Interviewer: The target is the bacterial coenzyme Q biosynthesis protein Coq4: MNNQQTLRQGLENYYRSNPEFTRNRDLQLGWLRIPWRDLQRHDIMHIVTGYNTTIDDEMRLIGFLLTGLSWCRPWTYYVQNIGSAAEIFWRSCWGQAVGNSPMPYRPLDILRFYLTGIKQGLRVHQQIDAYMDPATVMDQDLKTLRQTYGIKNAGAWDAK

The starting antibody Fv is: VH: EVQLVESGGGLVKPGGSLRLSCAASGYTFEPDDSHWVRQAPGKGLEWIGYIFIYQGKPHYNEKFKTRFTISVDKAKNSAYLQMNSLRAEDTAVYYCTRDDDESDDFAYWGQGTLVTVSS VL: DIQMTQSPSSLSASVGDRVTITCRASEDFLLLVAWYQQKPGKVPKLLIYDDDKLQTGVPSRFSGTGSGTDYTLTISSLQPEDVATYFCQQLGRNKYTFGQGTKLEIK

Folding the sequences together gives this model.
Amino acid sequence: MNNQQTLRQGLENYYRSNPEFTRNRDLQLGWLRIPWRDLQRHDIMHIVTGYNTTIDDEMRLIGFLLTGLSWCRPWTYYVQNIGSAAEIFWRSCWGQAVGNSPMPYRPLDILRFYLTGIKQGLRVHQQIDAYMDPATVMDQDLKTLRQTYGIKNAGAWDAK
Amino acid sequence: EVQLVESGGGLVKPGGSLRLSCAASGYTFEPDDSHWVRQAPGKGLEWIGYIFIYQGKPHYNEKFKTRFTISVDKAKNSAYLQMNSLRAEDTAVYYCTRDDDESDDFAYWGQGTLVTVSS
Amino acid sequence: DIQMTQSPSSLSASVGDRVTITCRASEDFLLLVAWYQQKPGKVPKLLIYDDDKLQTGVPSRFSGTGSGTDYTLTISSLQPEDVATYFCQQLGRNKYTFGQGTKLEIK
């Protein structure tokens, strides 16, 4: 009953299944620092939406975030978050390399996954602040959180 | 087990009004949306509108927006379709439906209630 | 509003045949497409959602494909229990539109 667990419980299972993921620390890539909060927000969205960490679902999630979240921040903030996007992409590639899915995707398939996510993001009843403080949501039941914004469990991350 | 029961159908003259009710029971979770869909005899499905139950906010197919009103009573776990200025082409079986909070926006259906608009 | 046009309106096929039903939207509003099966006297059942995803419990002989304005439901090997009317549906925020339906019969 994934809807009855708290977000914290879902994240613990997520990190238990992916012990190699960066957790609880900023990621330093040379001169670029990737704030843990940005990684944490992305991981939270995996649990809230149910998209798993395979390349296809990662692309669907990225599309979902574009239209399902509120991105009211200066453009310079988005440039600073390129490192977070690189880490998230590496996680998806690492999952494929370890054998989660051996089937390579064509560029058109990647675009289709991304567009599907965009379409799903347009269906939310209320956008989530893309910059919400994770601490404010960690102990909420996933059902209550999903109902507040009208987010359906479009993926299957927490269903299996 | 989730059950939806429509009521309020019947024979009505053109220009008349009718209020359909949909009583829901058997939920183990709170549903998001309650839809109304109709099917004229020998015809396909036609979506009328839905209400986002949490906020009580209705949304309509533009075809019906001026004549039909959707509402919900959370305490009775019931949704309503108020139909005004009825016409012969409104003759159909009317269904209430609800989502399963996943991928199926029309997961649960009532058995339908027949509305006949005839002189 | 978006119009969904299905073709053909009816068709007959033999058991084992590959069956294809198409659906065209009047415009591309970046809305999702779903496919439903309605057997006589029954309520519609979801087959395909999110354009091409198979619903849990639906046989793998059903598949969906398409993009933009053109979408297709395929039954790879028709079975006797697949006799039904099939509907496409475009859906998104505050918008749901059904196609007119395609009646499928066994020869």

Where do they meet?

Designer: At a site including helical Lys119, Gln120 and Arg123 and loop residues His125 and Lys152. Numbering runs sequentially along each chain, and residues without a VH or VL label are the target's. All structures and binding effects here are computed, and only experiments could confirm them. Each candidate is compared with the reference, the best design so far.

Interviewer: In CDR-H1, VH Asp33 hydrogen-bonds to His125. What does VH D33G do?

Designer: It is disfavored by the calculation. No reliable pose emerges, perhaps because glycine gives up that bond and loosens the loop.

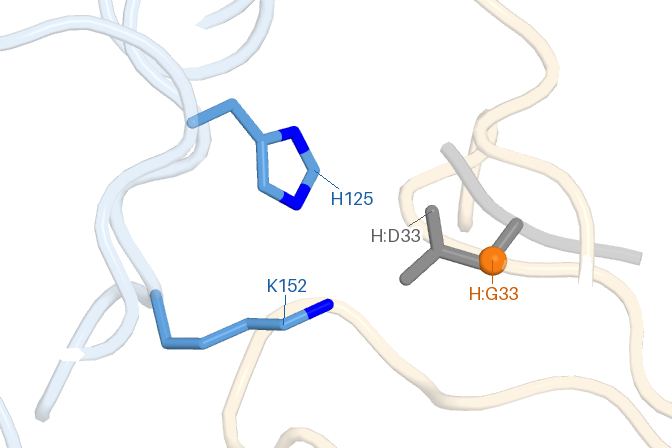
VH D33G near His125 and Lys152, with old side chains gray, new ones orange and target residues blue. Each close-up shows one of several predicted models, with close polar atoms joined by dashes; some don't hold up in repeat predictions, and the text doesn't count them.

Interviewer: VL Gly92, in CDR-L3, grazes Arg123. What about VL G92N?

Designer: Predicted affinity falls, and the binder cannot be placed with confidence. Asparagine may be too large here.

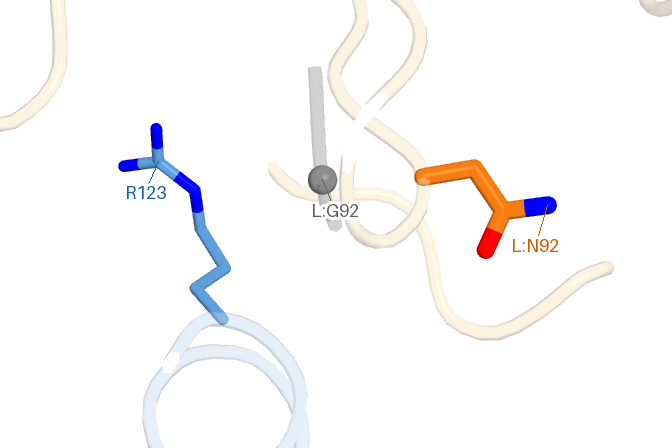
VL G92N near Arg123.

Interviewer: VH D104Y replaces a CDR-H3 residue with no lasting target contact.

Designer: That is predicted to be beneficial and becomes the reference. The tyrosine lies against Arg123, His125, Gly150 and Lys152 and hydrogen-bonds to the Gly150 backbone. VH Asp32 gains a salt bridge to Lys152, while VH Asp105 loses one to Arg123. The ring probably fills space that aspartate leaves unused.

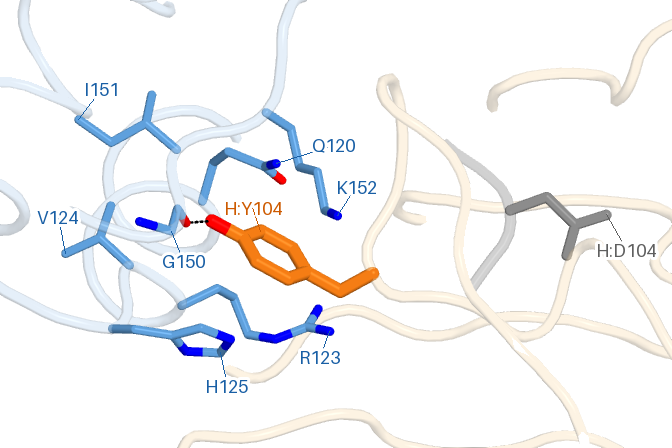
VH D104Y near Arg123, His125, Gly150 and Lys152, with the old binder laid onto the new pose.

Interviewer: In the same loop, VH Asp99 forms a salt bridge with Lys152. And VH D99Y?

Designer: This candidate is less likely to bind, by the model. Tyrosine rests on Lys152, but the pose shifts and CDR-H3 loses backbone hydrogen bonds to Lys152 and Asn153. Packing seems a poor substitute for the charge pair.

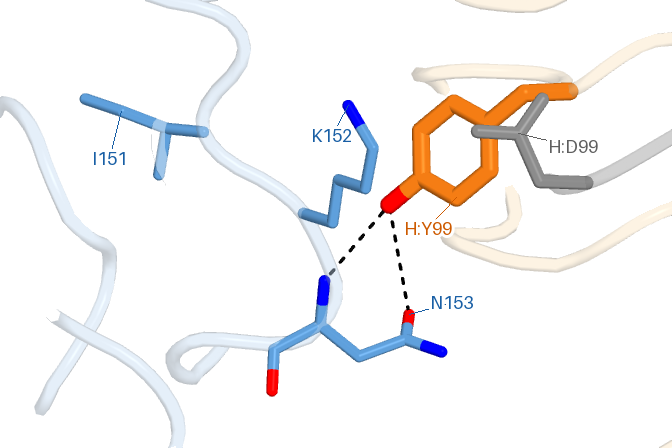
VH D99Y near Ile151, Lys152 and Asn153.

Interviewer: Consider VH Y54F + VL L32F + VL L91D. VH Tyr54 touches Gln147 and hydrogen-bonds to Thr148, VL Leu32 contacts Lys119, and VL Leu91 contacts Arg123.

Designer: Predicted affinity rises, and all three enter the reference. VH Phe54 keeps only packing on Thr148. VL Phe32 spreads across Thr116, Lys119, Gln120 and Arg123, while VL Asp91 and the unchanged VL Asp50 form salt bridges with Arg123. Broader helix coverage and charge pairing could both help, but this candidate cannot separate them.

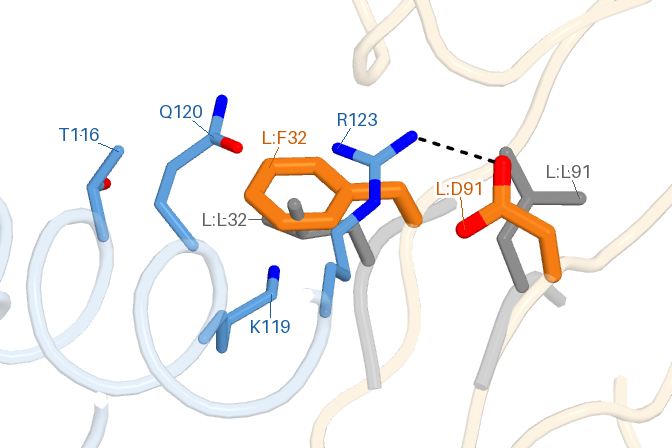
VL L32F + VL L91D near Thr116, Lys119, Gln120 and Arg123.

Interviewer: What about VH E30D + VH F52P + VL N94D? VH Glu30 makes a backbone hydrogen bond to Gln147, VH Phe52 leans on His125, and VL Asn94 brushes it.

Designer: The set is predicted to be neutral and is not kept. Proline still meets His125, while neither aspartate holds a contact. The lost contacts may be minor, or the effects may cancel.

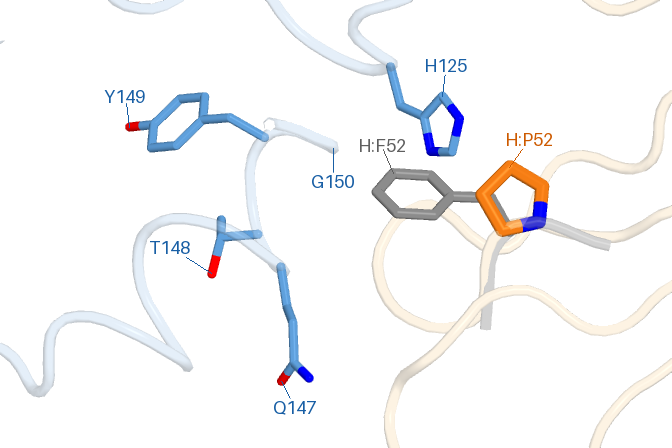
VH F52P near His125, Gln147 and Thr148.

Interviewer: VH Tyr104 now sits against Arg123, Gly150 and Lys152, bonding to the Gly150 backbone. How does VH Y104Q fare?

Designer: The calculation disfavors it. Glutamine keeps the hydrogen bond but stops packing on Gly150, and the backbone bond from VH Asp101 to Asn153 disappears. The ring's broad surface appears to matter.

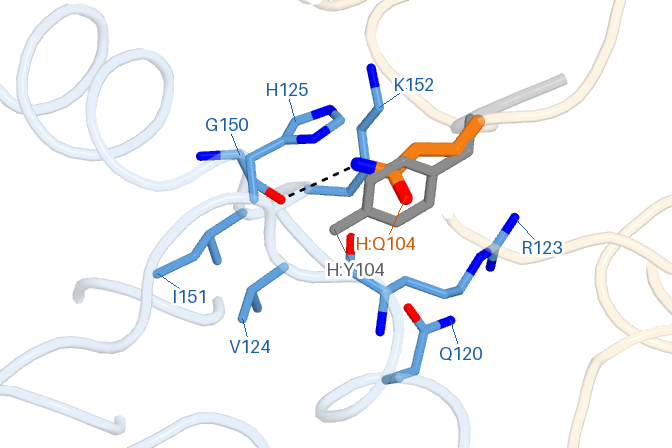
VH Y104Q near Arg123, Gly150 and Lys152.

Interviewer: Next door, VH Ser103 only skims Lys152. And VH S103T?

Designer: Predicted affinity holds level, so serine stays. Threonine makes the same faint contact, its extra methyl apparently adding little.

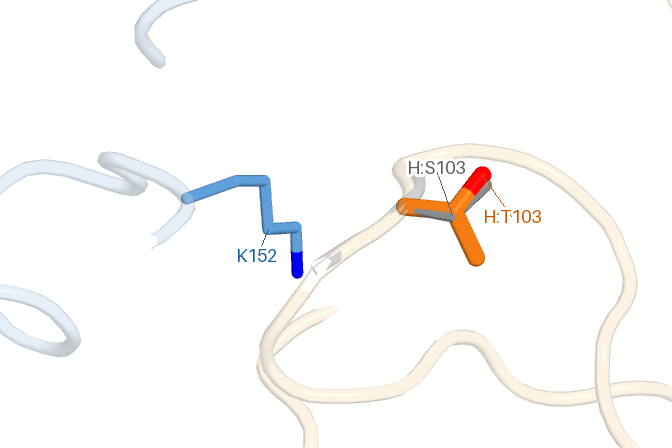
VH S103T near Lys152.

Interviewer: VL L30Q replaces a CDR-L1 leucine lying against Lys119 and Leu122.

Designer: That is predicted to be strongly deleterious, and no dependable pose remains. Leu122 and the hydrocarbon stem of Lys119 offer a greasy patch that probably suits a polar amide poorly.

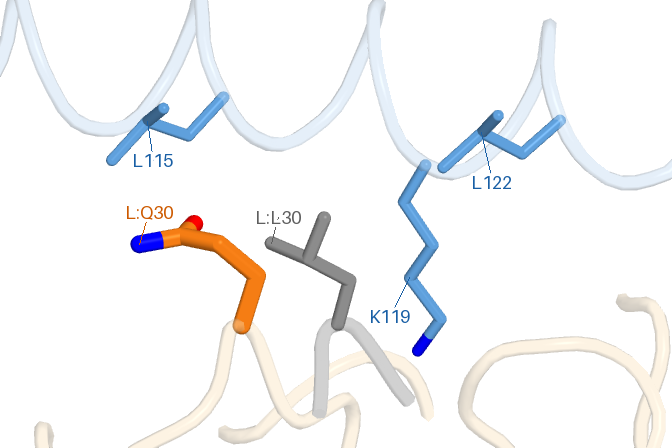
VL L30Q near Leu115, Lys119 and Leu122.

Interviewer: Take VH D33Y + VH D99Q + VH D100Q. VH Asp33 bonds to His125, VH Asp99 pairs with Lys152, and VH Asp100 makes a backbone hydrogen bond to that lysine.

Designer: Together they lower predicted affinity. VH Tyr33 retains His125 and reaches the Gln147 backbone, but neither glutamine holds Lys152, and VH Asp32 loses its salt bridge there too. Abandoning that lysine is a plausible cause, though no single replacement can be blamed.

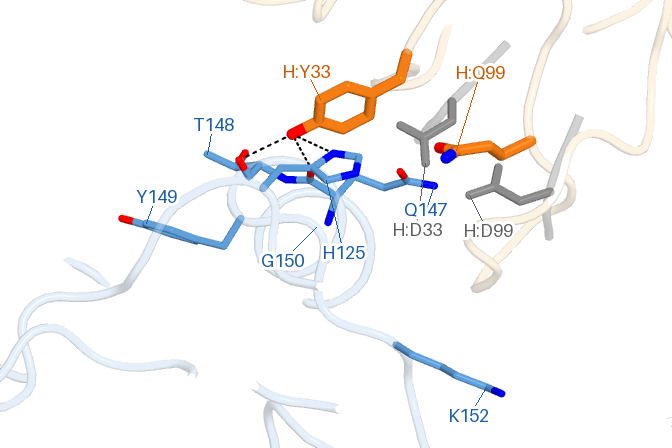
VH D33Y + VH D99Q near His125, Gln147 and Lys152.

Interviewer: VL Phe32 covers Thr116, Lys119, Gln120 and Arg123. What does VL F32Y do?

Designer: It makes the antibody far less likely to bind, by the model. Tyrosine keeps most of the packing and meets Thr116 through a hydrogen bond to its backbone. Burying a hydroxyl may be costly, but the contacts do not explain so large a drop.

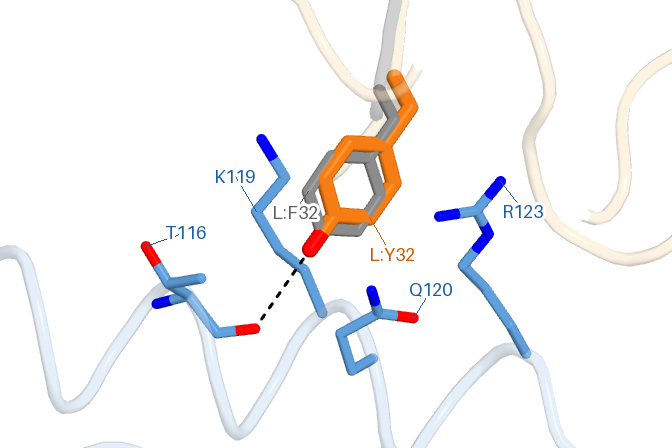
VL F32Y near Thr116, Lys119, Gln120 and Arg123.

Interviewer: In CDR-H2, VH Phe54 rests on Thr148. What about VH F54E?

Designer: The calculation shows no real preference, and phenylalanine stays. Glutamate hardly reaches Gln147 and Thr148, suggesting that packing here contributes little.

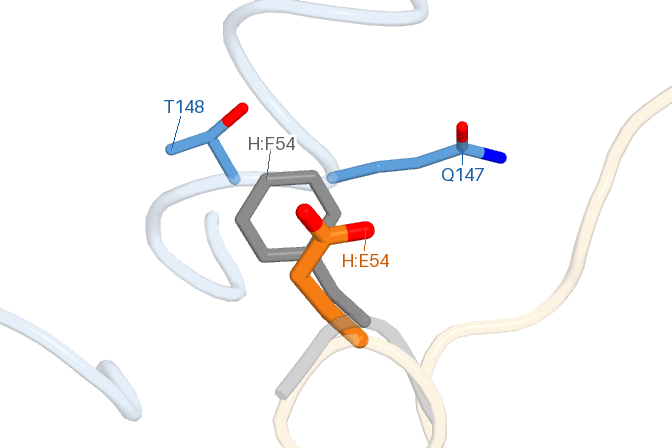
VH F54E near Gln147 and Thr148.

Interviewer: VH Y104K replaces the ring lying on Arg123, Gly150 and Lys152.

Designer: Predicted affinity falls. Lysine hydrogen-bonds to His125 and the Gly150 backbone but, like glutamine, loses the Gly150 packing and the neighboring bond to Asn153. A positive charge between Arg123 and Lys152 may also hurt.

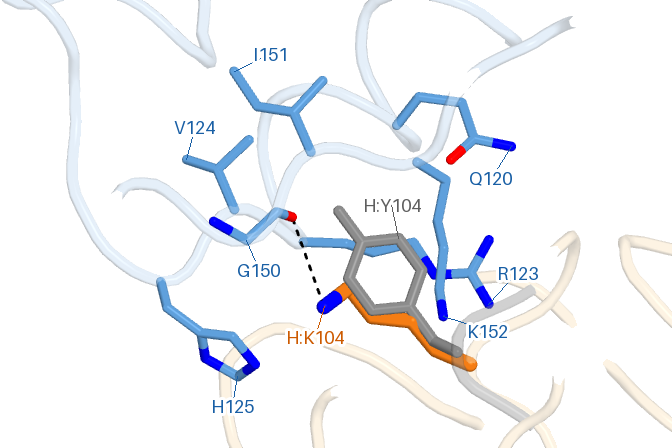
VH Y104K near Arg123, His125, Gly150 and Lys152.

Interviewer: And VH D99F, at the aspartate paired with Lys152?

Designer: It is heavily disfavored by the calculation, with no trustworthy pose. Every candidate lacking this aspartate fares worse, which suggests the salt bridge anchors the loop.

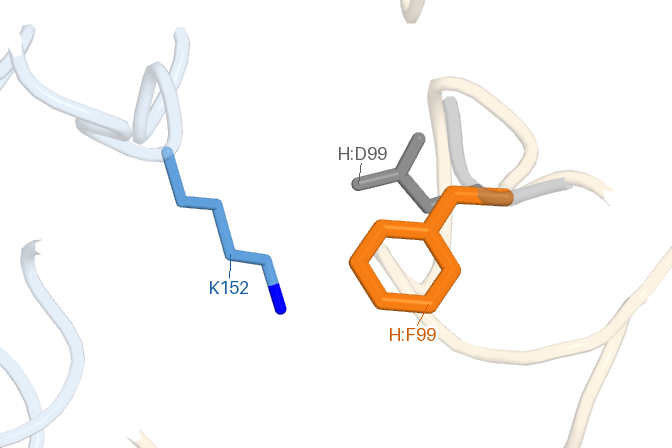
VH D99F near Lys152.

Interviewer: VH F54Y puts the hydroxyl back on the ring touching Thr148.

Designer: The replacement is predicted to be neutral and is not adopted. Tyrosine simply packs on Thr148. The earlier triple's gain therefore probably comes from one or both VL replacements.

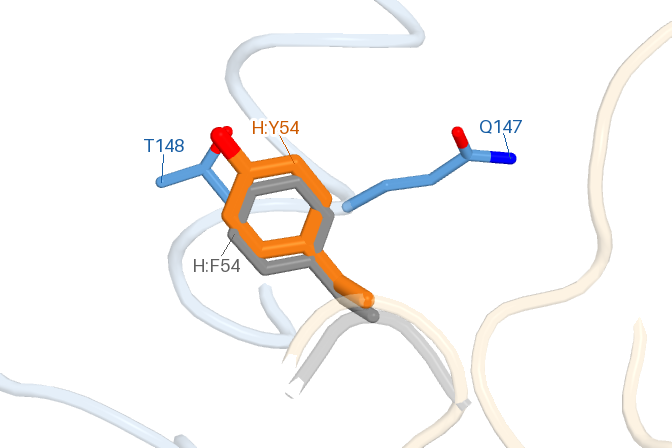
VH F54Y near Gln147 and Thr148.

Interviewer: VL Gly92 has no persistent target contact in the reference. What about VL G92S?

Designer: This candidate is favored by the calculation and becomes the reference. Serine holds no contact either. Elsewhere, VH Asp99 adds packing on Lys152 and VL Asp51 loses its salt bridge to Lys119. The contacts give no clear explanation, though a small side chain might steady CDR-L3 where asparagine does not fit.

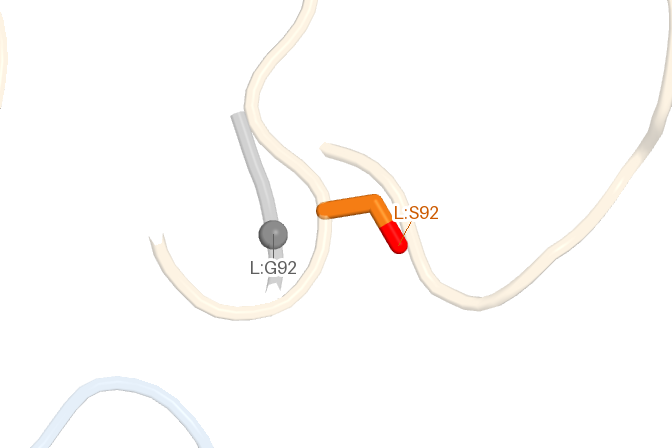
VL G92S, with no target residue close enough to be drawn.

Interviewer: VH Ile53, in CDR-H2, also lacks a stable contact. And VH I53V?

Designer: Predicted affinity is essentially unchanged, so isoleucine stays. VH Asp101 gains a salt bridge to Lys143, but valine itself remains off the target, which may explain the tolerance.

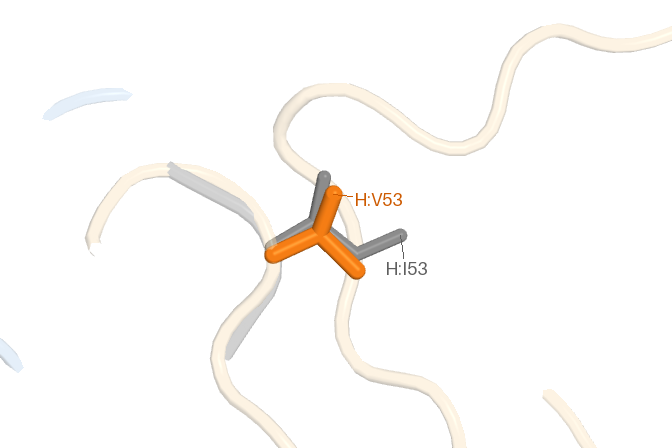
VH I53V, with no target residue near enough to be drawn.

Interviewer: Which design comes out best overall?

Designer: The one carrying VH Y54F + VH D104Y + VL L32F + VL L91D + VL G92S. By the model it is far more likely to bind than the start, with moderate confidence in its interface.

Its sequence is: VH: EVQLVESGGGLVKPGGSLRLSCAASGYTFEPDDSHWVRQAPGKGLEWIGYIFIFQGKPHYNEKFKTRFTISVDKAKNSAYLQMNSLRAEDTAVYYCTRDDDESYDFAYWGQGTLVTVSS VL: DIQMTQSPSSLSASVGDRVTITCRASEDFLLFVAWYQQKPGKVPKLLIYDDDKLQTGVPSRFSGTGSGTDYTLTISSLQPEDVATYFCQQDSRNKYTFGQGTKLEIK

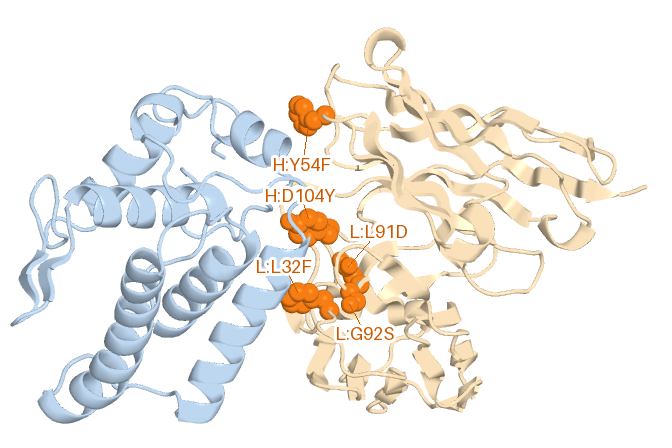
The final complex, with the target pale blue, the binder pale orange and side chains that differ from the start as orange spheres.

Interviewer: So what does this target want from a binder?

Designer: The predictions favor acids facing its basic residues: VH Asp99 at Lys152, joined by VH Asp32, and VL Asp91 among the aspartates around Arg123. They also favor close packing, with VH Tyr104 against Arg123, Gly150 and Lys152, VL Phe32 across the helix, and VL Leu30 by Lys119. VH Asp33 supplies a hydrogen bond to His125, and serine is preferred at VL 92. VH 53, 54 and 103 tolerate the replacements tried.

They argue against a ring at VH 99, glutamine or lysine at VH 104, glycine at VH 33 and asparagine at VL 92. On the helix, they weigh heavily against the added polarity of glutamine at VL 30 or tyrosine at VL 32.